# Nanobody swaps against a Brachybacterium ImmA/IrrE-family metallo-endopeptidase

The target is an ImmA/IrrE-family metallo-endopeptidase from Brachybacterium, possibly one domain of it. Enzymes of this kind typically carry a zinc-binding HExxH motif.

Target sequence: MDQPDQARWHEGVQIISVRHGMSERRTVSVIAHELGHWWHADWCSTGAGERRAWRFAGQLLVDPVEYAAAEQEHPSAGAIARALGVLTDVIHGYRATLRA

The binder is a nanobody (VHH) of 125 residues. Residues are numbered sequentially along each chain, not by an antibody scheme.

Starting nanobody: QVQLVESGGGSVQAGGSLRLSCAASGSILSFLAVGWFRQAPGKEREGVAALLIERGSTYYADSVKGRFTVSLDNAKNTVYLQMNSLKPEDTALYYCAAFEISGLYNGRLRLYNYWGQGTQVTVSA

Predicted starting complex, target first:
Amino acid sequence: MDQPDQARWHEGVQIISVRHGMSERRTVSVIAHELGHWWHADWCSTGAGERRAWRFAGQLLVDPVEYAAAEQEHPSAGAIARALGVLTDVIHGYRATLRA
Amino acid sequence: QVQLVESGGGSVQAGGSLRLSCAASGSILSFLAVGWFRQAPGKEREGVAALLIERGSTYYADSVKGRFTVSLDNAKNTVYLQMNSLKPEDTALYYCAAFEISGLYNGRLRLYNYWGQGTQVTVSA
């Protein structure tokens, strides 16, 4: 979350620093992840907070019908992520929402 | 600066419906996302529904799925929260919030978060 070359949340100032030249799939995924932190009021980076943010990104960015079709052709999370135009962490987050 | 004004709150019996509105001083289409949050007395604020403006993607808290719908009326520059099948546990102060990307600043993207003052929803048993 607070890595130097990634977007990070600055308390009291809502400016997300995003690396120049990031791919569209990386940019959209990181922004959705940061919205997840905002949604859950995660002001400090934690393992649980990171998992919630990626689950949020998965639910926000992944269409279940498109996911199902991609999974049939591309069983790995990385291949599905490329097919759907997101980072692999987004697919991991989406898969986590499917578990009871 | 951007102003968000919620309206449509009120008192309703359980099982009833309400429609909340969020009007913005600037164009709604300029935001990255708009969301609805709520806070009951003595509880932490929680996300209710979010809409990613350009893509139309929506996200809902599990407690409201199937009952609440977030939508945008571009002609009226207003985001709505349609709340059906209301329960006493939906009683809270409801806030509209918006995210904006203002473009690059020193090679970095800036996201701004705006909040309204809130509108009260009270659901009686």
């Amino acid at each position: 979350m607070d890595q130097p070359d990634q977007a990070r949340w600055h308390e009291g100032v809502q400016i997300i620093s995003v690396r120049h030249g990031m791919s569209e799939r990386r940019t959209v995924s990181v922004i959705a992840h940061e919205l997840g932190h905002w949604w859950h009021a995660d002001w400090c980076s934690t393992g649980a907070g990171e998992r919630r943010a990626w689950r949020f990104a998965g639910q926000l960015l992944v269409d279940p019908v498109e996911y199902a079709a991609a999974e049939q052709e591309h069983p790995s999370a990385g291949a599905i992520a490329r097919a759907l135009g997101v980072l692999t962490d987004v697919i991991h987050g989406y898969r986590a929402t499917l578990r009871a | 600066q951007v102003q968000l004004v919620e309206s449509g709150g009120g008192s309703v019996q359980a099982g009833g419906s309400l429609r909340l509105s969020c009007a913005a001083s600037g164009s709604i289409l300029s935001f990255l996302a708009v969301g609805w949050f709520r806070q009951a007395p003595g509880k932490e604020r929680e996300g209710v529904a979010a809409l990613l403006i350009e893509r139309g993607s929506t996200y809902y808290a599990d407690s409201v799925k199937g009952r609440f719908t977030v939508s945008l009326d571009n002609a009226k520059n207003t985001v709505y929260l349609q709340m059906n099948s209301l329960k006493p546990e939906d009683t809270a102060l409801y806030y509209c919030a918006a995210f904006e990307i203002s473009g690059l600043y020193n090679g970095r993207l800036r996201l701004y978060n705006y909040w309204g003052q809130g509108t009260q929803v009270t659901v009686s048993a």

The site is largely helical and greasy. Target residues I31, L35, W38, W39 and F56 offer aliphatic and aromatic surface, with charged or polar neighbours such as R8, H20 and E34 around them. In the starting model, framework F37 sat against target W38 and W39, and CDR2 residues A50 and Y59 also met W39, with Y59 reaching F56. From CDR3, A97 and F99 covered W38, F99 also met L35, and I101 met I31.

Structures and effects alike are computed, not measured: every reported effect rests on how a structure prediction model scored the interface. Each variant is compared with the parent, meaning the best design so far.

## Y59V/F99W/N113Y

This variant changed one CDR2 and two CDR3 residues. In the parent, Y59 lay against target W39 and F56, F99 against L35 and W38, and N113 only grazed W38.

Predicted consequence of Y59V/F99W/N113Y: preserved binding. The parent stayed. V59 lost W39 but met target F56, Q59 and L60. W99 kept both of its predecessor's contacts, and Y113 settled on W38 as the pose shifted. Gains and losses may simply have offset each other.

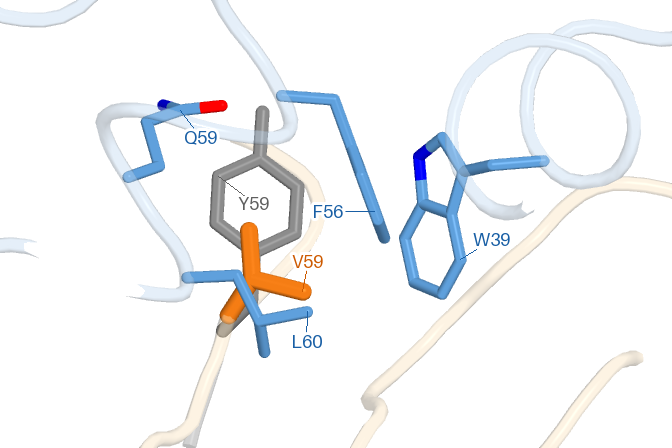
Y59V beside target W39, F56, Q59 and L60, with the old side chain in gray, the new one in orange and the target's residues in blue. The close-ups each come from a single predicted structure, whose polar contacts are dashed; a bond that most other predictions lack is treated as absent in the text.

## E54Q/N113Y

E54 in CDR2 had no steady contact with the target, and N113 in CDR3 merely brushed W38.

Flag on E54Q/N113Y: a possible no-op for affinity, as modelled. The parent stayed. Q54 still found no partner, while Y113 lay against target Q14 and W38. The pose moved, bringing binder R55 onto L61, with a side-chain hydrogen bond to that residue's backbone, and Y112 onto V13. The new contacts brought no predicted benefit, and they don't show why.

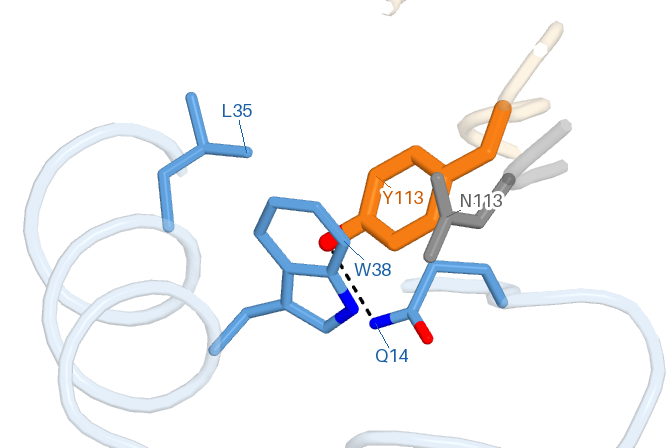
N113Y near target Q14, L35 and W38.

## G107F/L109I/N113L

All three swaps fell in CDR3, where the parent's residues had only light contacts: G107 with target H20, L109 with I31 and N113 with W38.

Carrying G107F/L109I/N113L, the modelled complex appeared less stable than the parent, which was kept. The model gave no placement reliable enough to read contacts from. Replacing glycine with bulky phenylalanine may have strained the loop, but the three effects can't be separated.

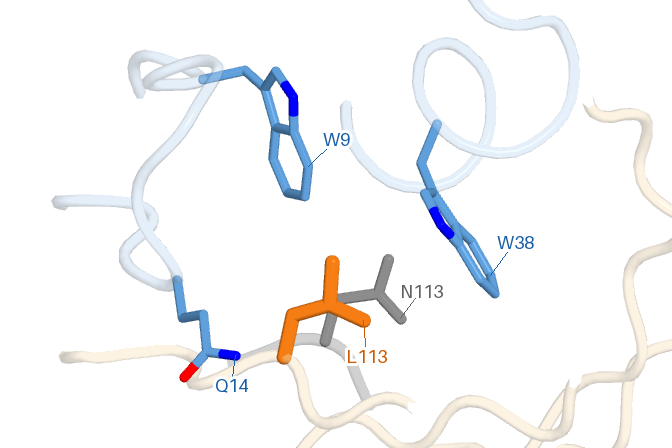
N113L near target W9, Q14 and W38.

## Y59F/R108N/L109I

Y59 in CDR2 covered target W39 and F56. In CDR3, R108 had no steady partner and L109 just touched I31.

Predicted consequence of Y59F/R108N/L109I: strengthened binding. All three swaps were carried into the new parent. F59 kept W39 and F56, N108 grazed V18, and I109 met V18 while its backbone hydrogen-bonded to the backbone of I16. The pose also shifted. Losing the tyrosine's polar hydroxyl probably suited the greasy surroundings of position 59, though the swaps arrived together.

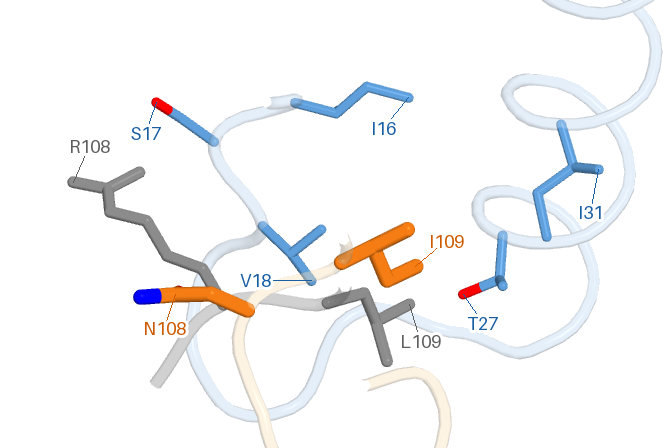
L109I and R108N near target I16, S17, V18, T27 and I31.

## A50L/I101V/R110H

In the parent, A50 in CDR2 touched target W38 and W39. In CDR3, I101 rested on I31, and R110 skimmed Q14 and I15.

Flag on A50L/I101V/R110H: a possible affinity loss, by prediction. The parent stayed. L50 met W39 and F56 but no longer W38, and V101 lost its steady contact. H110 gained I15 and S17, including a hydrogen bond to S17. As the pose moved, binder F59 reached target Q59 and W115 reached W38, but A33 lost W38, L52 lost L35 and F99 lost E34. The smaller valine probably reached less far than isoleucine.

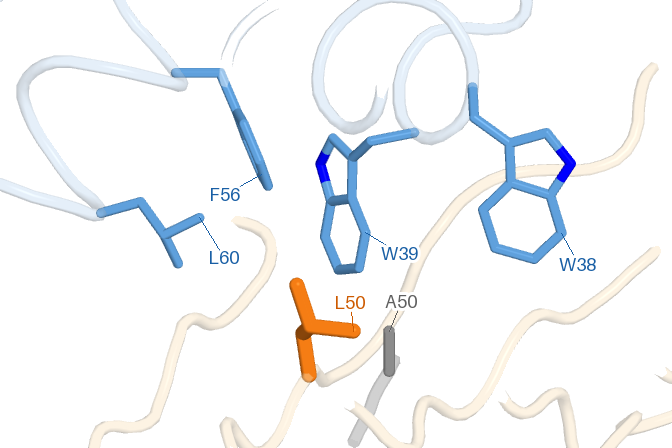
A50L near target W38, W39, F56 and L60.

## L52I/E54Q/F99A

In CDR2, L52 met target L35, while E54 had no steady partner. In CDR3, F99 lay across E34, L35 and W38.

Carrying L52I/E54Q/F99A, the modelled complex appeared more stable than the parent. All three swaps were carried forward. I52 now met L35 and L60, Q54 met R8 and W9, and A99 kept only W38. The shifted pose also brought binder L32 onto I31 and R55 onto W9 and L61. In exchange, A97 lost W38, L111 lost I16 and N113 lost W43. The small alanine may have allowed a closer approach by CDR2, but no swap was tested alone.

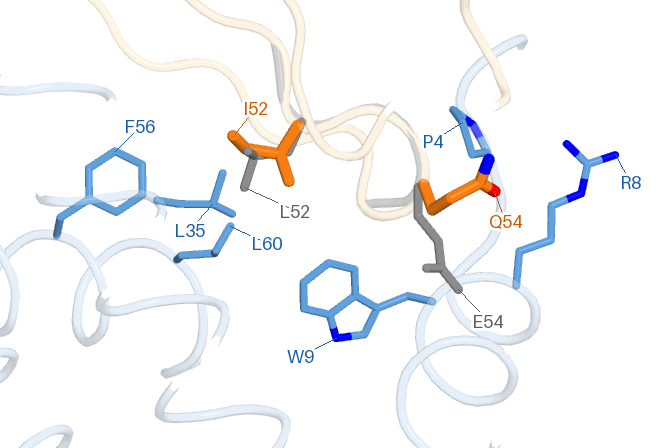
L52I and E54Q near target P4, R8, W9, L35, F56 and L60, with the old binder laid onto the new pose.

## I52D/F59Y

Both positions are in CDR2. I52 sat against target L35 and L60, and F59 against W39, F56, Q59 and L60.

Predicted consequence of I52D/F59Y: severely weakened binding. The parent was retained, and the variant's placement was too uncertain to yield contacts. An aspartate facing two leucines would put a charge on a greasy surface, which is a likely part of the problem.

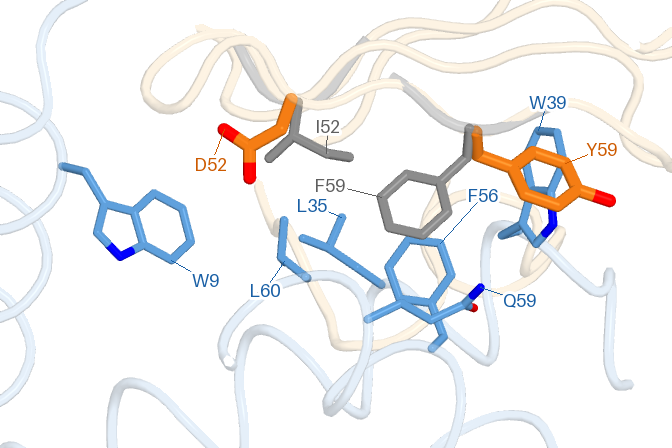
F59Y and I52D near target W9, L35, W39, F56, Q59 and L60, with the variant laid onto the earlier design's pose.

## R55E/G56N/I101E

CDR2 residue R55 was heavily engaged in the parent. Its backbone hydrogen-bonded to target Q6, and its side chain hydrogen-bonded to Q6 and to the backbone of L60 while also touching W9, L60 and L61. Neighbouring G56 grazed P4, and I101 in CDR3 sat between I16 and I31.

Flag on R55E/G56N/I101E: a possible large affinity loss, as computed. The parent stayed. No dependable placement emerged, so the new contacts are unknown. I101E put a charge where two target isoleucines had met a greasy side chain, a plausible cause alongside the loss of R55.

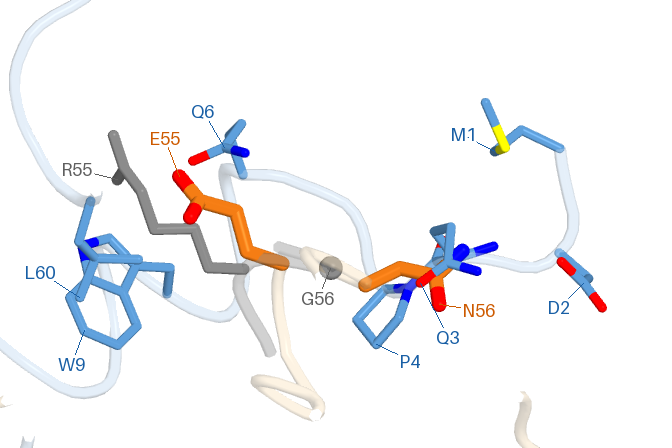
R55E and G56N near target M1, D2, Q3, P4, Q6, W9 and L60, with the variant laid onto the earlier design's pose.

## I52G/L104A

I52 in CDR2 contacted target L35 and L60, and L104 in CDR3 contacted H20 and M22.

Carrying I52G/L104A, the modelled complex appeared far less stable than the parent, which remained in place. Again the binder could not be placed with any certainty. Both swaps removed greasy bulk from contact positions, which probably left the surface poorly covered.

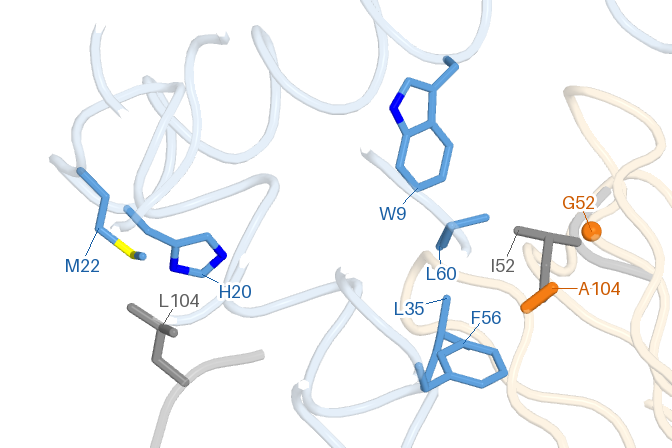
L104A and I52G near target W9, H20, M22, L35, F56 and L60, with the variant laid onto the earlier design's pose.

## G103F/L111M

In CDR3, G103 made no steady contact, while L111 lay on target E34 and L35.

Predicted consequence of G103F/L111M: weakened binding. The parent stayed. M111 kept both contacts, and F103 reached I16, H20 and M22. However, L104 lost H20 and M22, and I109 lost I31. The bulky phenylalanine seems to have taken over ground that L104 had covered.

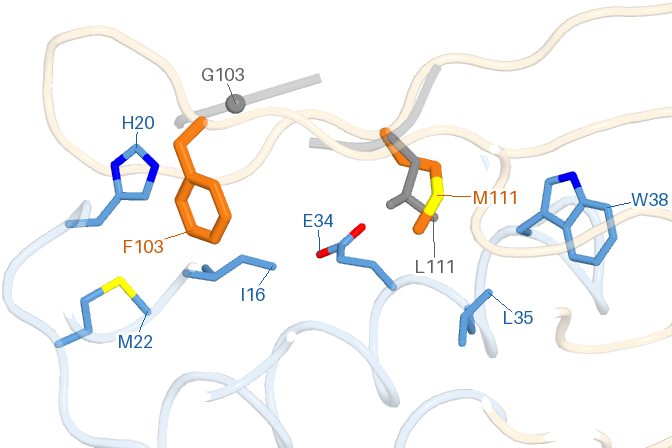
L111M and G103F near target I16, H20, M22, E34, L35 and W38.

## Q54E/F59Y/I109L

In CDR2, Q54 touched target R8 and W9, and F59 touched W39, F56, Q59 and L60. CDR3 residue I109 met V30 and I31.

Flag on Q54E/F59Y/I109L: a possible affinity loss, by prediction. The parent was kept. E54 and L109 held their partners. Y59 gained a hydrogen bond to target Q59 but lost L60, and L104 lost M22. These small changes don't clearly explain the result, least of all at E54, whose charge should have suited R8.

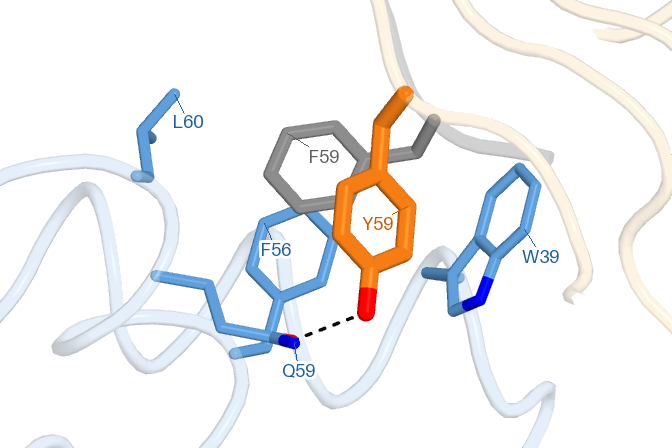
F59Y near target W39, F56, Q59 and L60.

## S57A/G103S

S57 in CDR2 grazed target L60, and G103 in CDR3 had no steady contact.

Carrying S57A/G103S, the modelled complex appeared more stable than the parent. Both swaps were carried forward. A57 still just grazed L60, and S103 skimmed R19. The larger changes were elsewhere: I109 gained I16, H20 and M22, while L104 lost H20 and M22, and N113 lost a hydrogen bond to W38. Alanine's less polar side chain may suit a leucine neighbour, but the contacts don't show which swap helped.

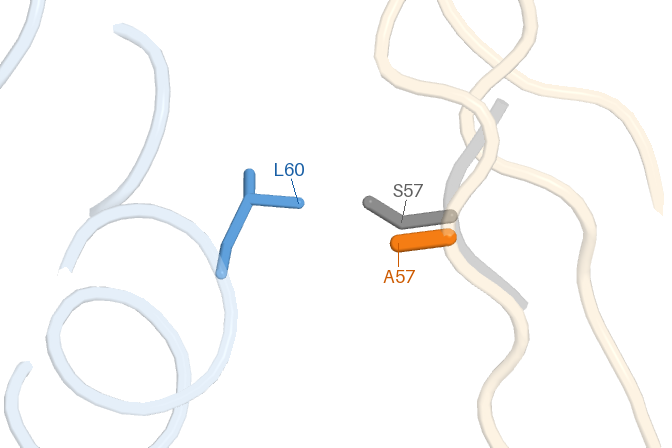
S57A beside target L60.

## G56V/F59W/L111I

G56 in CDR2 had no steady partner. Its loop neighbour F59 covered target W39, F56, Q59 and L60, and L111 in CDR3 covered E34 and L35.

Predicted consequence of G56V/F59W/L111I: weakened binding. The parent stayed. V56 met D5, W59 held all four contacts, and I111 exchanged L35 for W38 and W43. N113 regained its hydrogen bond to W38, but I52 lost L35, and I109 lost I16 and T27. The extra bulk at 56 and 59 may have disturbed these neighbours.

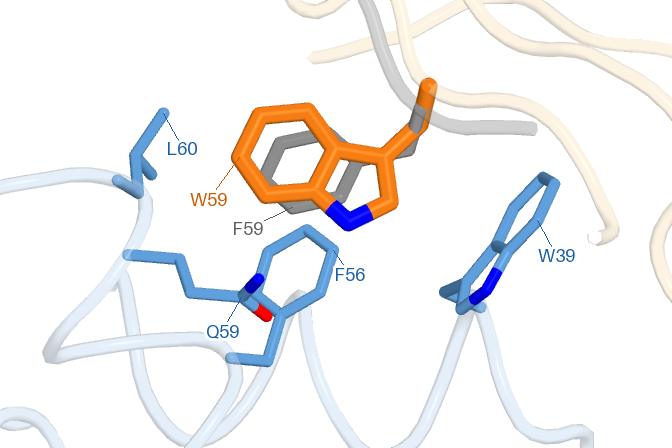
F59W near target W39, F56, Q59 and L60.

## I101L/G107I

Both swaps were in CDR3. I101 met target I16 and I31, and G107 brushed H20.

Flag on I101L/G107I: a possible affinity loss, as modelled. The parent stayed. L101 kept I16 but lost I31, and I107 still only brushed H20. N113 gained a hydrogen bond to W38, while L32 lost W9 and I31, and I52 lost L35. Leucine is as greasy as isoleucine but differently shaped, and it may have fitted less well against I31.

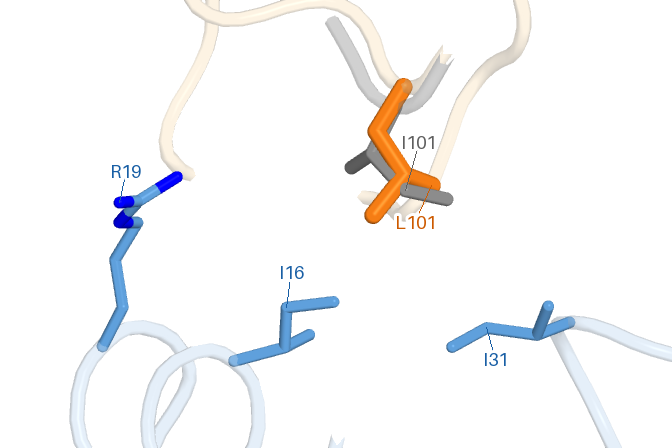
I101L near target I16, R19 and I31.

## R55Q/F59Y/I101V

In CDR2, R55 hydrogen-bonded to target Q6 through its backbone and to the backbones of L60 and L61 through its side chain, while also touching W9, L60 and L61. F59 met W39, F56, Q59 and L60. I101 in CDR3 met I16 and I31.

Carrying R55Q/F59Y/I101V, the modelled complex appeared less stable than the parent, which was retained. Q55 kept the backbone bond, W9 and L60, but lost L61 and the side-chain hydrogen bonds. Y59 lost target Q59 and gained a hydrogen bond to the backbone of L60. V101 lost I31. Glutamine is shorter than arginine and uncharged, which may account for part of the loss.

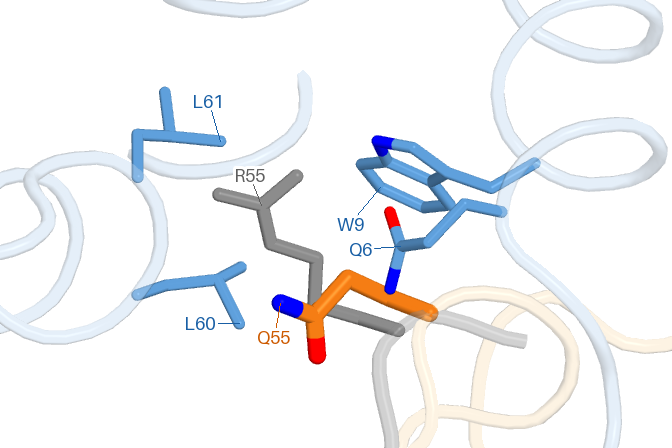
R55Q near target Q6, W9, L60 and L61.

## I109M/L111R

Two CDR3 contact residues changed. I109 touched target I16, H20, M22, T27, V30 and I31, and L111 touched E34 and L35.

Predicted consequence of I109M/L111R: preserved binding. The parent stayed. M109 met only L35, and R111 moved to W43. I101 gained G12, L104 gained E34 and Y105 gained I16. L32 lost I31, and R55 lost its backbone bond to Q6 and its side-chain bond to the backbone of L61. With so many contacts lost, the list doesn't explain why the prediction held level.

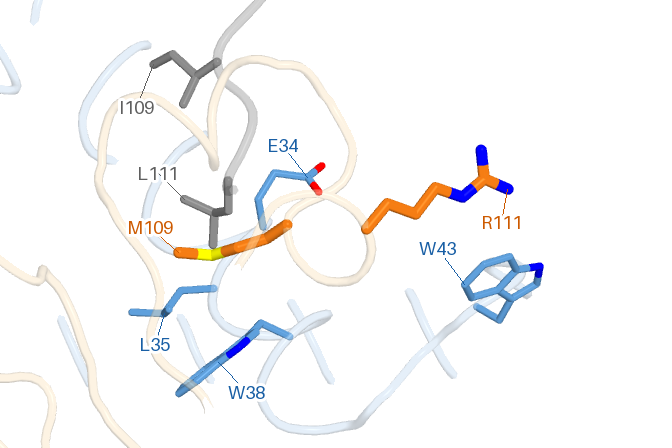
I109M and L111R near target E34, L35, W38 and W43, with the old binder laid onto the new pose.

## L32F/Q54R/A97Y

This variant spanned all three CDRs. L32 in CDR1 touched target W9, I31 and L35, Q54 in CDR2 touched R8 and W9, and A97 in CDR3 grazed W38.

Flag on L32F/Q54R/A97Y: a possible large affinity loss, by prediction. The parent stayed. The model offered no trustworthy placement for the variant. Q54R would set an arginine near the target's own R8, where like charges probably repel.

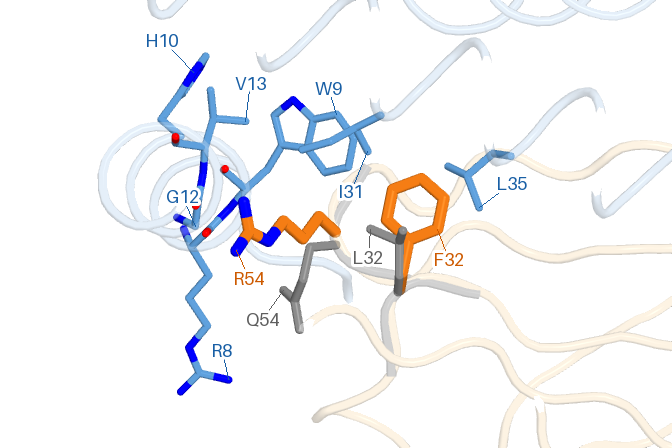
L32F and Q54R near target R8, W9, H10, G12, V13, I31 and L35, with the variant laid onto the earlier design's pose.

## L32F/Q54E/A99F

L32 in CDR1 met target W9, I31 and L35, Q54 in CDR2 met R8 and W9, and A99 in CDR3 met W38.

Carrying L32F/Q54E/A99F, the modelled complex appeared far less stable than the parent, which was kept. F32 held only L35, and E54 lost its steady contacts. F99 covered L35 and W38, and N113 met W38. The pose shifted, and R55 lost W9, L60 and its backbone bond to Q6. Two added aromatic rings may have pushed CDR2 away from its place.

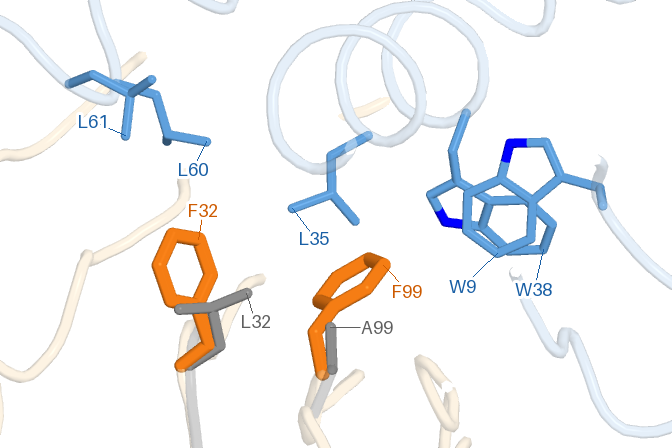
L32F and A99F near target W9, L35, W38, L60 and L61, with the old binder laid onto the new pose.

## R55F/A57V/I109Q

In CDR2, R55 held its backbone bond to target Q6, its side-chain bonds to the backbones of L60 and L61, and contacts with W9, L60 and L61. A57 grazed L60. In CDR3, I109 spanned I16, H20, M22, T27, V30 and I31.

Predicted consequence of R55F/A57V/I109Q: severely weakened binding. The parent stayed. F55 kept only W9, V57 turned up against D2 and P4, and Q109 had no steady contact. In the shifted pose, L32 lost W9, and Q54 lost both R8 and W9. Phenylalanine's side chain can't form arginine's hydrogen bonds, and polar glutamine probably suits the greasy patch under I109 poorly.

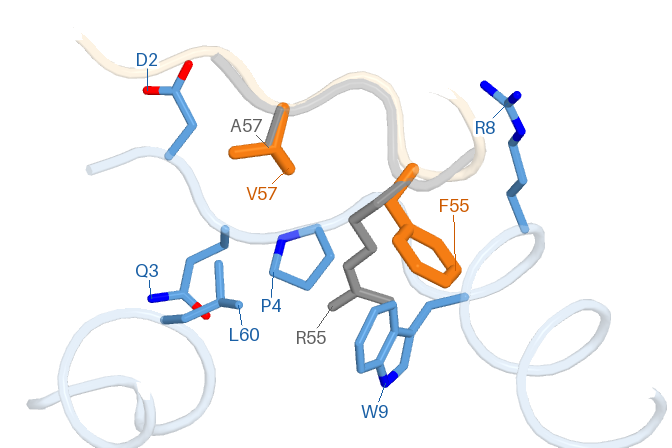
R55F and A57V near target D2, Q3, P4, R8, W9 and L60, with the old binder laid onto the new pose.

## The final design

The overall best was the parent formed by S57A/G103S. Relative to the starting nanobody it carries L52I, E54Q, S57A, Y59F, F99A, G103S, R108N and L109I. Its binding was predicted to be far stronger than the start's, with moderate confidence in the modelled interface.

Final nanobody: QVQLVESGGGSVQAGGSLRLSCAASGSILSFLAVGWFRQAPGKEREGVAALIIQRGATFYADSVKGRFTVSLDNAKNTVYLQMNSLKPEDTALYYCAAAEISSLYNGNIRLYNYWGQGTQVTVSA

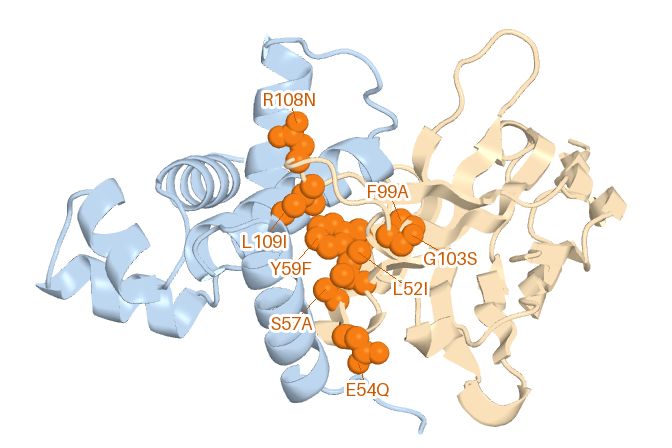
The whole final complex, with the target in pale blue, the binder in pale orange and the side chains that differ from the start as orange spheres.

## What this target wants from a binder

Every variant combined swaps, so these lessons describe what the predictions favor, not proven single-residue effects.

In CDR2, the predictions favor a greasy, branched residue at 52 against target L35 and L60: isoleucine was carried forward, while variants with aspartate or glycine fell far behind. At 59 they favor phenylalanine against W39, F56, Q59 and L60. Returning to tyrosine or enlarging to tryptophan always came with a loss. Arginine at 55 looks valuable for its hydrogen bonds and its contacts with W9, L60 and L61, since glutamate, glutamine and phenylalanine all accompanied losses. Neutral glutamine at 54 suits R8 and W9. Arginine there is a poor bet, and glutamate did no better despite its charge. Small residues look safest at 50, 56 and 57.

In CDR1, leucine at 32 covers W9, I31 and L35, and both variants with phenylalanine fared much worse.

In CDR3, isoleucine at 101 is favored against I16 and I31; valine, leucine and especially glutamate came with losses. Isoleucine at 109 spans a broad greasy patch. Glutamine there accompanied a large loss, though methionine was tolerated alongside L111R. That same variant shows that leucine at 111 may not be essential. Alanine at 99 is enough against W38, and restoring phenylalanine came with a large loss.

Above all, avoid placing charge against the isoleucines and leucines, and avoid adding bulk where the loops already fit closely.